The target is the GlcG protein from Pseudomonadota.

Target sequence: MAQGDNFTQQSVLTLAGARKAIAAAEAEALKHQWPVVIAVCDAGGNLIALARLDNAQFGSVEVAIAKARSAVAYKRSTKIWDETLHGGRTAVLGLPGLLPSEGGEPVVLNGAIVGGVGVSGVKPGEDGQIARAGVAALS

Starting minibinder sequence: MGEEERRRRREEFIRRLLAIVVLLRFAPVPARKMSPEERRQFFEDIERMQEEALEFAPPEEREDMRRFFEQFEEWAREDVREVVEELEAAQ

Backbone model:
Amino acid sequence: MAQGDNFTQQSVLTLAGARKAIAAAEAEALKHQWPVVIAVCDAGGNLIALARLDNAQFGSVEVAIAKARSAVAYKRSTKIWDETLHGGRTAVLGLPGLLPSEGGEPVVLNGAIVGGVGVSGVKPGEDGQIARAGVAALS
Amino acid sequence: MGEEERRRRREEFIRRLLAIVVLLRFAPVPARKMSPEERRQFFEDIERMQEEALEFAPPEEREDMRRFFEQFEEWAREDVREVVEELEAAQ
Repeated sequence: MAQGDNFTQQSVLTLAGARKAIAAAEAEALKHQWPVVIAVCDAGGNLIALARLDNAQFGSVEVAIAKARSAVAYKRSTKIWDETLHGGRTAVLGLPGLLPSEGGEPVVLNGAIVGGVGVSGVKPGEDGQIARAGVAALS
Repeated sequence: MGEEERRRRREEFIRRLLAIVVLLRFAPVPARKMSPEERRQFFEDIERMQEEALEFAPPEEREDMRRFFEQFEEWAREDVREVVEELEAAQ
């Protein structure tokens, strides 16, 4: 008997995939003249690629990364956490490493999370719109 | 300044930055139960946190980072105003 039960296979988001997501997110941001940072991470929350659009505030770099990481770590859009927090469930603030602001979206392939896209630089709803455009490009 | 000290300062800055962003995003929730004076104090406390965080940023980045904090705070103040207006209109 081989060691099959102890291990499995998982698709890995590539640099090419990350760049495709960034290009789509950038196109969406440019339509609205929204200066943002777009971050793409792998399933472990490690950064693959990042684009800081012209005129985006560099403070958004770490925020975008944190949103991408949050979407992977908690396996859902940070919009869900944003809404939960604003609905009064303040215990959300106790979740380690969560940034509960809209703009983080998981990349899902065949039901598995393979990465995340995080966007920061404009209002949370607009950040989220950009992040979703990036993820949609990988479908 | 050595590489280890520079790393420690960067990590501290990022920690403080993310905490401020969360507090500003969160602001409308407690604002529903705050008096006008409590809301004023809340934002003054966050502004103090912003200035403390900037001490960990490289001097050449501080002005850009201050503008970032100002933008986020303005969005938070807009959100708080909307919540307060909703409460007053519901009377």

Every structure and every verdict on binding here comes from a computed prediction of the interface, not from measurement.

## Mutant 1: V29M

Binder V29, on helix 1, rests against target H86 and is lengthened to methionine. The mutation is predicted to weaken binding, so the starting design remains the running best. M29 still touches H86 and also reaches target G88, but that contact may not repay the cost of ordering a flexible side chain.

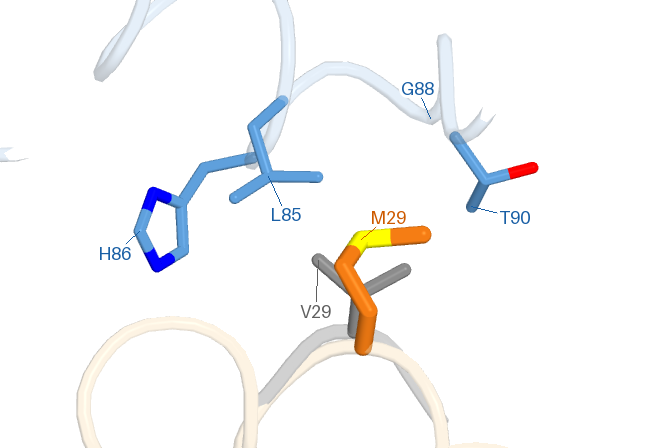
V29M beside target L85, H86, G88 and T90, with the old side chain gray, the new one orange and target residues blue. Each close-up shows one of several predicted models, with close polar atoms joined by dashes; a bond that most other predictions lack is treated as absent in the text.

## Mutant 2: I14V, R67T, F68Q

Binder I14, on helix 1, touches target E62. On helix 3, R67 grazes target Q57, and F68 lies across target Q57, G59 and S60. The modelled interaction gets much weaker, and the mutant is dropped. V14 keeps its contact, T67 has no lasting one, and Q68 retains only Q57. Losing the aromatic cover over G59 and S60 is a plausible cause, though it is not isolated.

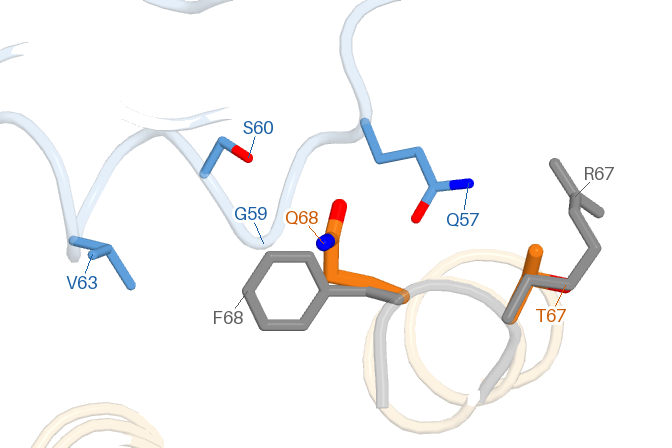
F68Q and R67T with target Q57, G59, S60 and V63.

## Mutant 3: E61W, W75R

Both mutations fall on binder helix 3, where E61 leans on target F58 and W75 on target V122 and K123. This is a far poorer predicted binder and is set aside. W61 still meets F58, while R75 touches V122 and hydrogen-bonds to the target backbone at G121 and V122. Two salt bridges disappear, binder R10 to target E62 and binder E78 to target K123. Replacing a broad ring with a positive charge beside K123 may unsettle the fit, although W61 could contribute.

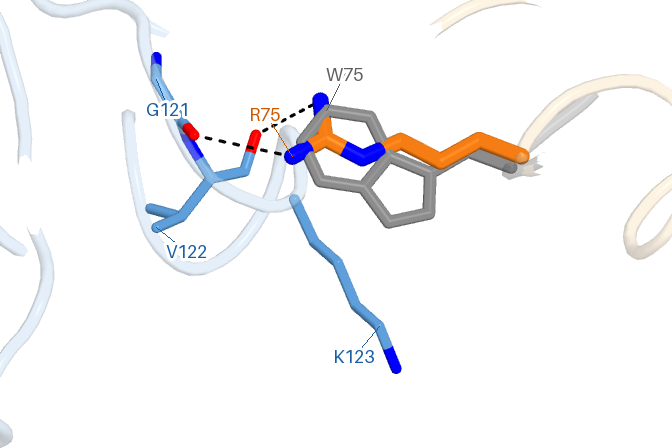
W75R beside target G121, V122 and K123.

## Mutant 4: M65H

Binder M65, on helix 3, contacts target F58 and G59 and becomes histidine. The mutation is predicted to be advantageous and joins the running best. H65 touches only F58, but neighboring binder D64 gains a hydrogen bond to the F58 backbone. The compact ring may let the helix settle where that bond can form.

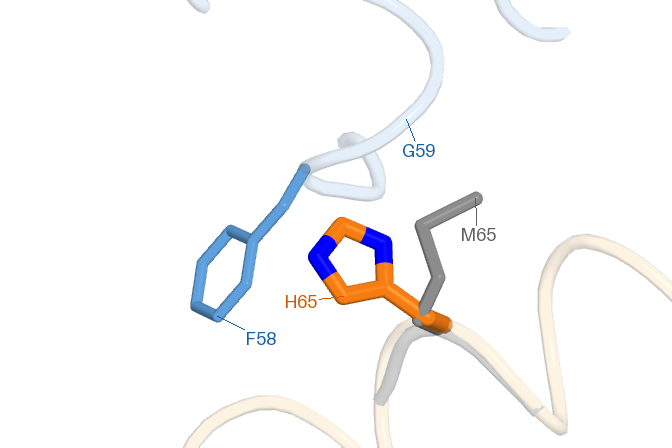
M65H with target F58 and G59.

## Mutant 5: P36A, F72K

Neither binder P36, on helix 2, nor F72, on helix 3, has a persistent contact with the target. Mutating them together is predicted to strengthen binding, and both changes are carried forward. A36 stays off the interface, and K72 only brushes target S120 and V122. These contacts do not explain the gain or show which mutation supplies it.

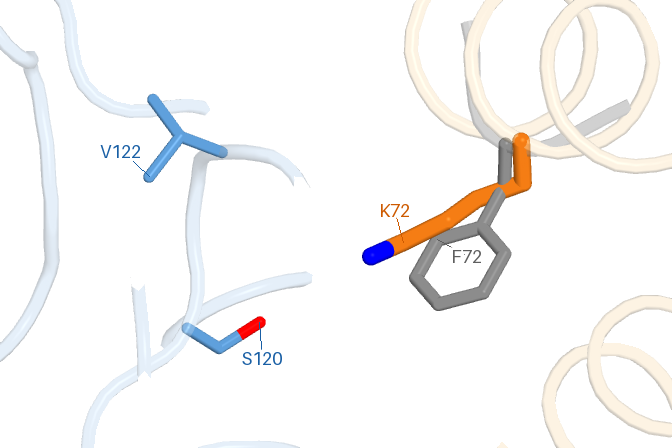
F72K near target S120 and V122.

## Mutant 6: E11R, K33N, I46V

Binder E11 and K33 lie on helix 1 and I46 on helix 2, none in regular contact with the target. The three mutations are predicted to be tolerated, without benefit, and the running best stands. The new residues also find no target partner, which probably explains the indifference.

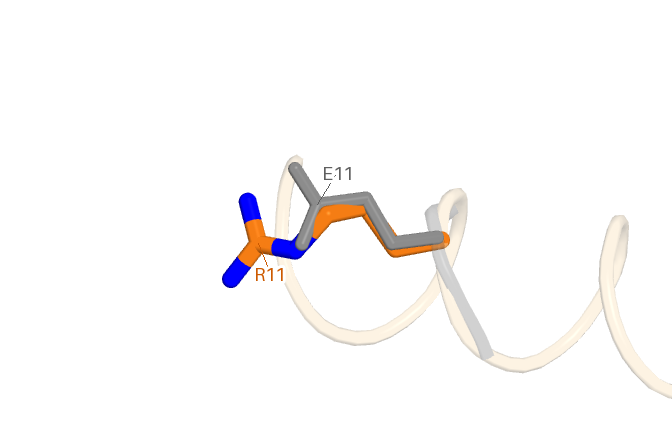
E11R, with no target residue close enough to draw.

## Mutant 7: R25E, F26N, D64G

Binder R25, on helix 1, forms a salt bridge with target D82 and a backbone hydrogen bond to H86, and presses against target H86, S101 and P124. Binder F26 touches target L85, while binder D64 contacts target Q57 and F58 and bonds to the latter's backbone. By the model, this mutant is far less likely to bind, and it is discarded.

E25 hydrogen-bonds to S101 but loses the salt bridge and sits near the like charge of target D127. N26 touches L85 and H86, and G64 scarcely reaches its former partners. New contacts from binder V21, V29 and F68 do not compensate. Charge reversal and the lost D64 bond are both likely costs.

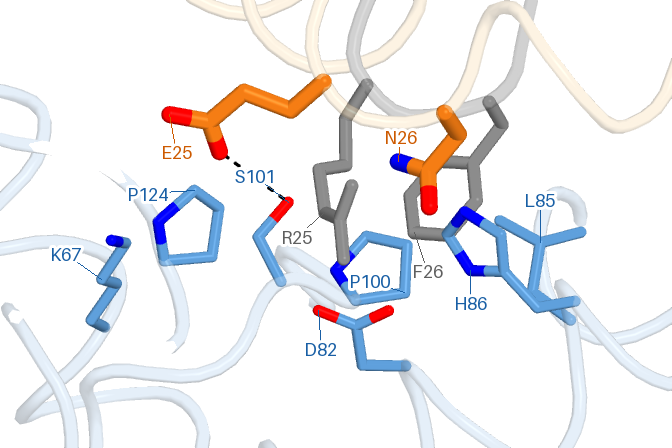
R25E and F26N among target residues including D82, L85, H86, S101 and P124.

## Mutant 8: L18R, D64I

Binder L18, on helix 1, nestles against target V63 and A66, and binder D64 holds target Q57 and F58. The pair of mutations is predicted to be severely damaging and is not kept. R18 leaves the nonpolar patch to hydrogen-bond with the backbone of target G97. I64 touches F58 without the hydrogen bond. Binder V21 picks up V63, but binder E61 loses F58. Each mutation seems mismatched, one putting charge at a nonpolar site and the other removing a bonding group.

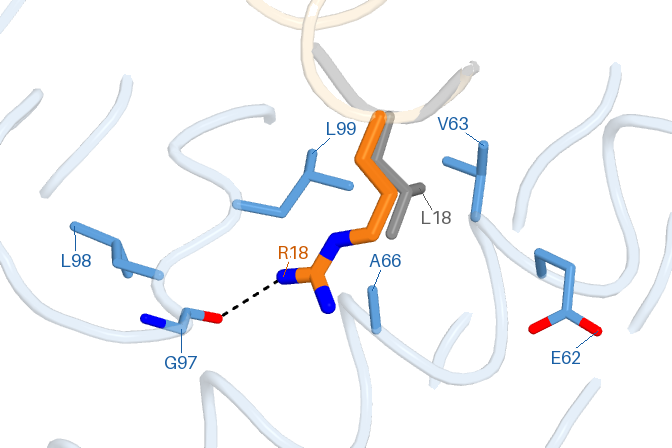
L18R with target E62, V63, A66, G97, L98 and L99.

## Mutant 9: K33N, I46V

Binder K33 and I46, both off the interface, now change without E11R. The modelled interaction stays about the same, and neither mutation is adopted. N33 and V46 likewise do not engage the target, so there is probably little to gain or lose.

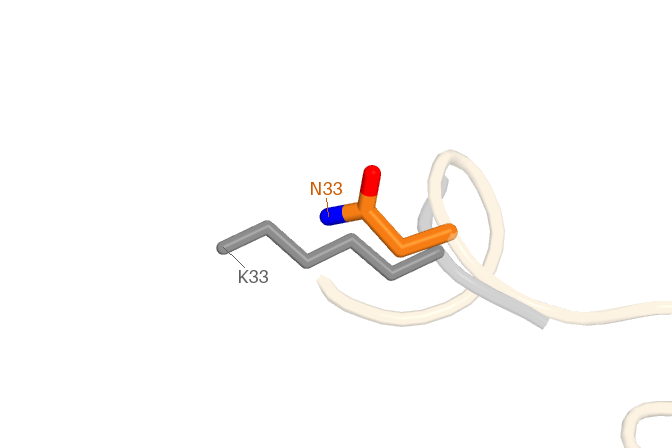
K33N, with no target residue within drawing range.

## Mutant 10: E61I, D64A

Binder E61 and D64 both lie against target F58, with D64 also bonding to its backbone and touching target Q57. Making both nonpolar is predicted to weaken binding greatly, so the running best is unchanged. The model cannot place this binder reliably, leaving its contacts unknown. Alanine cannot make the D64 side-chain hydrogen bond, a plausible cause, though I61 may share responsibility.

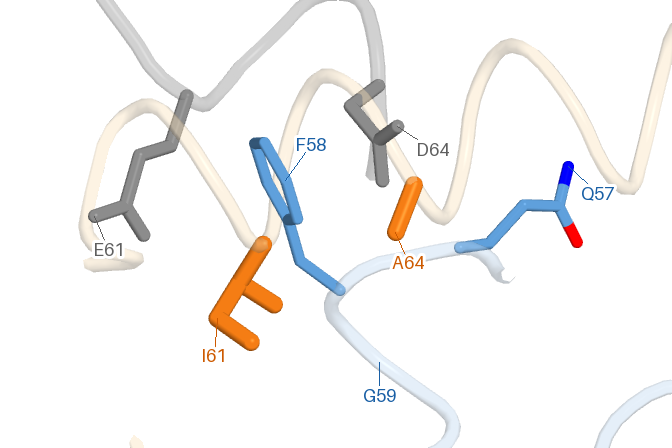
D64A and E61I laid onto the earlier design's pose, beside target Q57, F58 and G59.

## Mutant 11: R9M

Binder R9, on helix 1, has no lasting target contact and becomes methionine. Predicted binding is essentially unchanged, and the running best keeps arginine. M9 finds no partner either, suggesting that the interface does not depend on this charge.

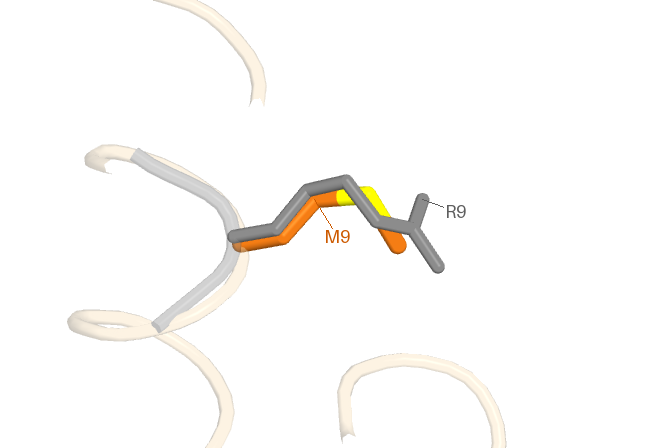
R9M, with no target residue near enough to show.

## Mutant 12: R25F, E78R

Binder R25 pairs with target D82 and contacts target H86, S101 and P124. Binder E78, on helix 3, pairs with target K123. The double mutant is a much poorer predicted binder and is rejected. No dependable bound arrangement emerges, but neither replacement can preserve its salt bridge, and R78 would face another positive charge. Either change could account for the loss.

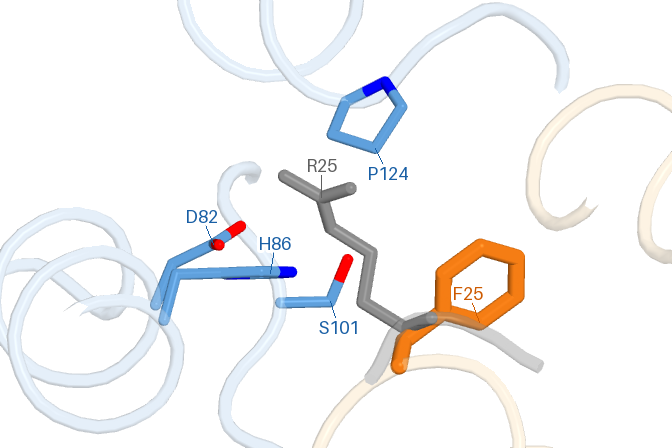
R25F laid onto the earlier design's pose, with target D82, H86, S101 and P124.

## Mutant 13: I14V, F26H

On binder helix 1, I14 touches target E62 and F26 touches target L85. These mutations are predicted to be tolerated but do not displace the running best. V14 keeps E62. H26 contacts target D82, L85 and H86 and hydrogen-bonds to H86 and the backbone of target P100, while binder R25 loses its packing against target H86 and S101. Gains and losses may cancel. The result also suggests that I14V is not the main problem in mutant 2.

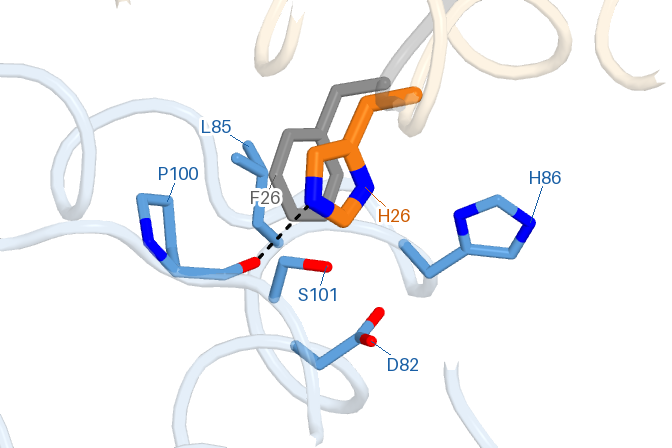
F26H among target D82, L85, H86, P100 and S101.

## Mutant 14: F26I, E61R

Binder F26, against target L85, becomes isoleucine, and binder E61, against target F58, reverses its charge. By the model, the mutant is about as likely to bind as the running best, which stays. I26 touches target L85 and L93, and R61 still lies on F58. Position 61 may therefore contribute through its side-chain carbons more than its charge.

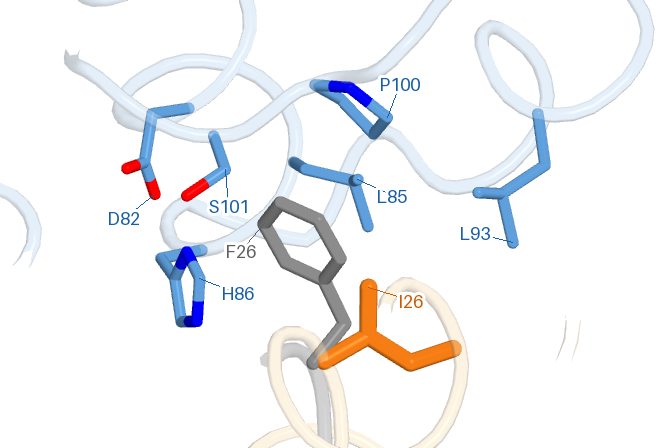
F26I with target residues including L85, H86, L93 and P100.

## Mutant 15: K33N

Binder K33, which has no regular target partner, now changes alone. The mutation is predicted to be neutral and is left behind. N33 remains off the interface, consistent with both earlier mutants that contain it.

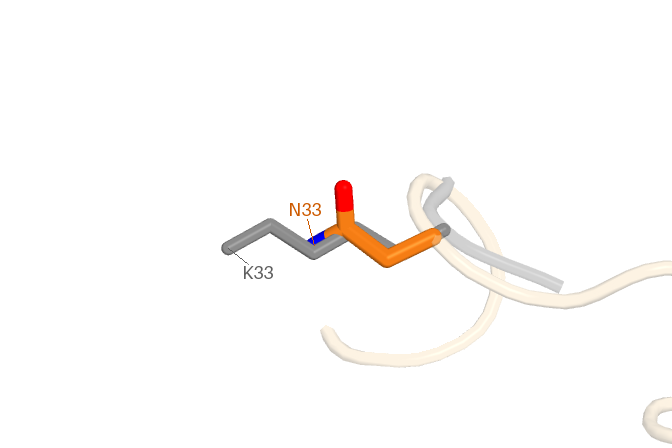
K33N, with no target residue close enough to appear.

## Mutant 16: E11R, P30A, E85R

Binder E11 and P30, on helix 1, and binder E85, on helix 3, all lack sustained target contacts. The modelled interaction gets stronger, and this mutant becomes the running best. The new residues do not engage the target either, although target L85 now meets binder V29 instead of F26. Removing proline may reshape the end of helix 1, or the added positive charge may act at a distance. The contacts do not settle the cause, and no single mutation can be credited.

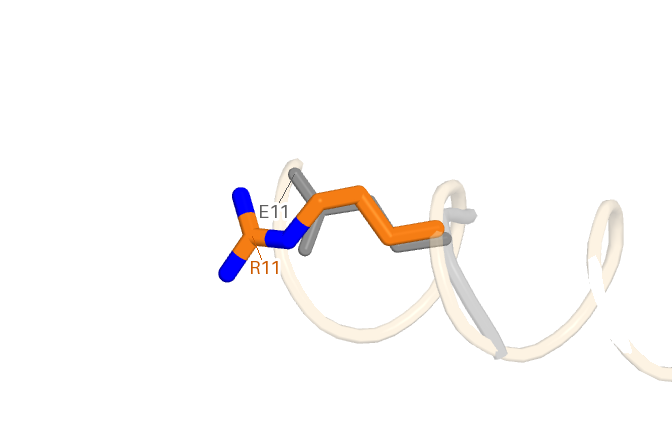
E11R, too far from the target for any of its residues to be drawn.

## Mutant 17: L18F, F68I, Q71R

Binder L18 sits against target V63 and A66. On helix 3, F68 covers target Q57 and G59, and Q71 just reaches Q57. The combination is predicted to be highly damaging and is not retained.

F18 touches target E62 and A66 but not V63. I68 keeps both partners and adds a backbone hydrogen bond to Q57, and R71 bonds to the backbone of target G121. Binder L17 and V21 gain contacts, while binder V22 and R25 lose their packing against target P100 and H86, respectively. The larger ring at 18 may displace helix 1, though the other mutations could also matter.

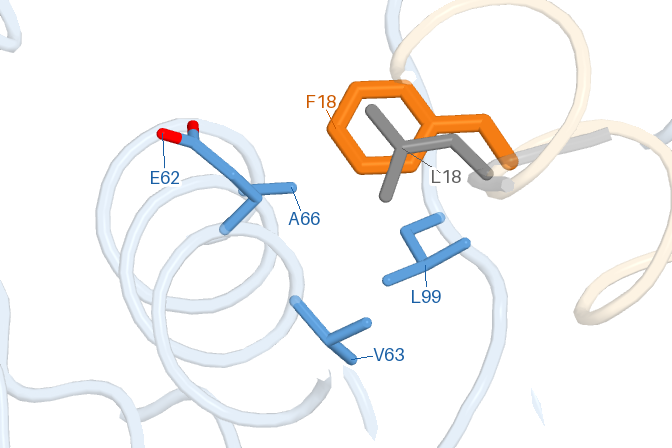
L18F beside target E62, V63, A66 and L99.

## The final design

The overall best is mutant 16, which carries E11R, P30A, P36A, M65H, F72K and E85R. It is a far better predicted binder than the starting design, and its interface is modelled with confidence.

Final sequence: MGEEERRRRRREFIRRLLAIVVLLRFAPVAARKMSAEERRQFFEDIERMQEEALEFAPPEEREDHRRFFEQKEEWAREDVREVVRELEAAQ

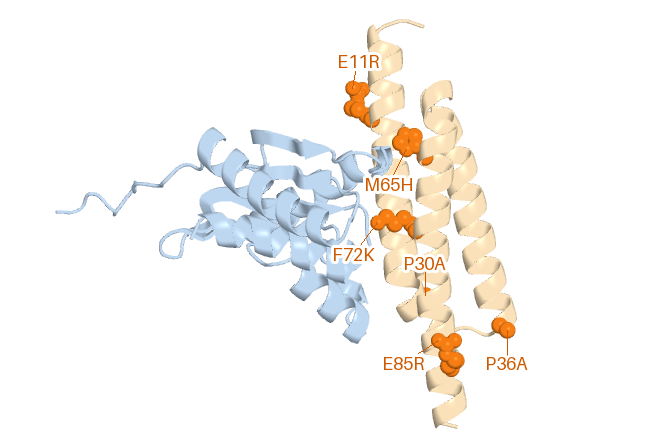
The final complex, with the target pale blue, the binder pale orange and side chains that differ from the start as orange spheres.

The predictions favor a binder that presents nonpolar side chains and matched charges along two helices. On helix 1, they favor leucine at 18 against target V63 and A66, and arginine at 25 beside target D82 and H86. Binder V22 rests on target L99 and P100, and R10 pairs with target E62, though neither position is varied. Valine is preferred to methionine at 29. Position 14 appears to accept isoleucine or valine, and position 26 phenylalanine, histidine or isoleucine.

On helix 3, the clearest preference is for histidine over methionine at 65, against target F58, with D64 bonding to that residue's backbone. Position 61 accepts glutamate or arginine. The favored designs keep aromatic F68 over target Q57 and G59, W75 over target V122 and K123, and acidic E78 paired with K123.

The predictions argue against charge or extra bulk at 18, and against giving up R25, D64, E78 or the rings at 68 and 75, although each warning rests on combined mutations. New hydrogen bonds do not appear to make up for lost packing and salt bridges. Positions outside the interface are worth varying: changes at 9, 33 and 46 leave predicted binding about the same, while both combinations that replace a proline with alanine and add positive charge improve it.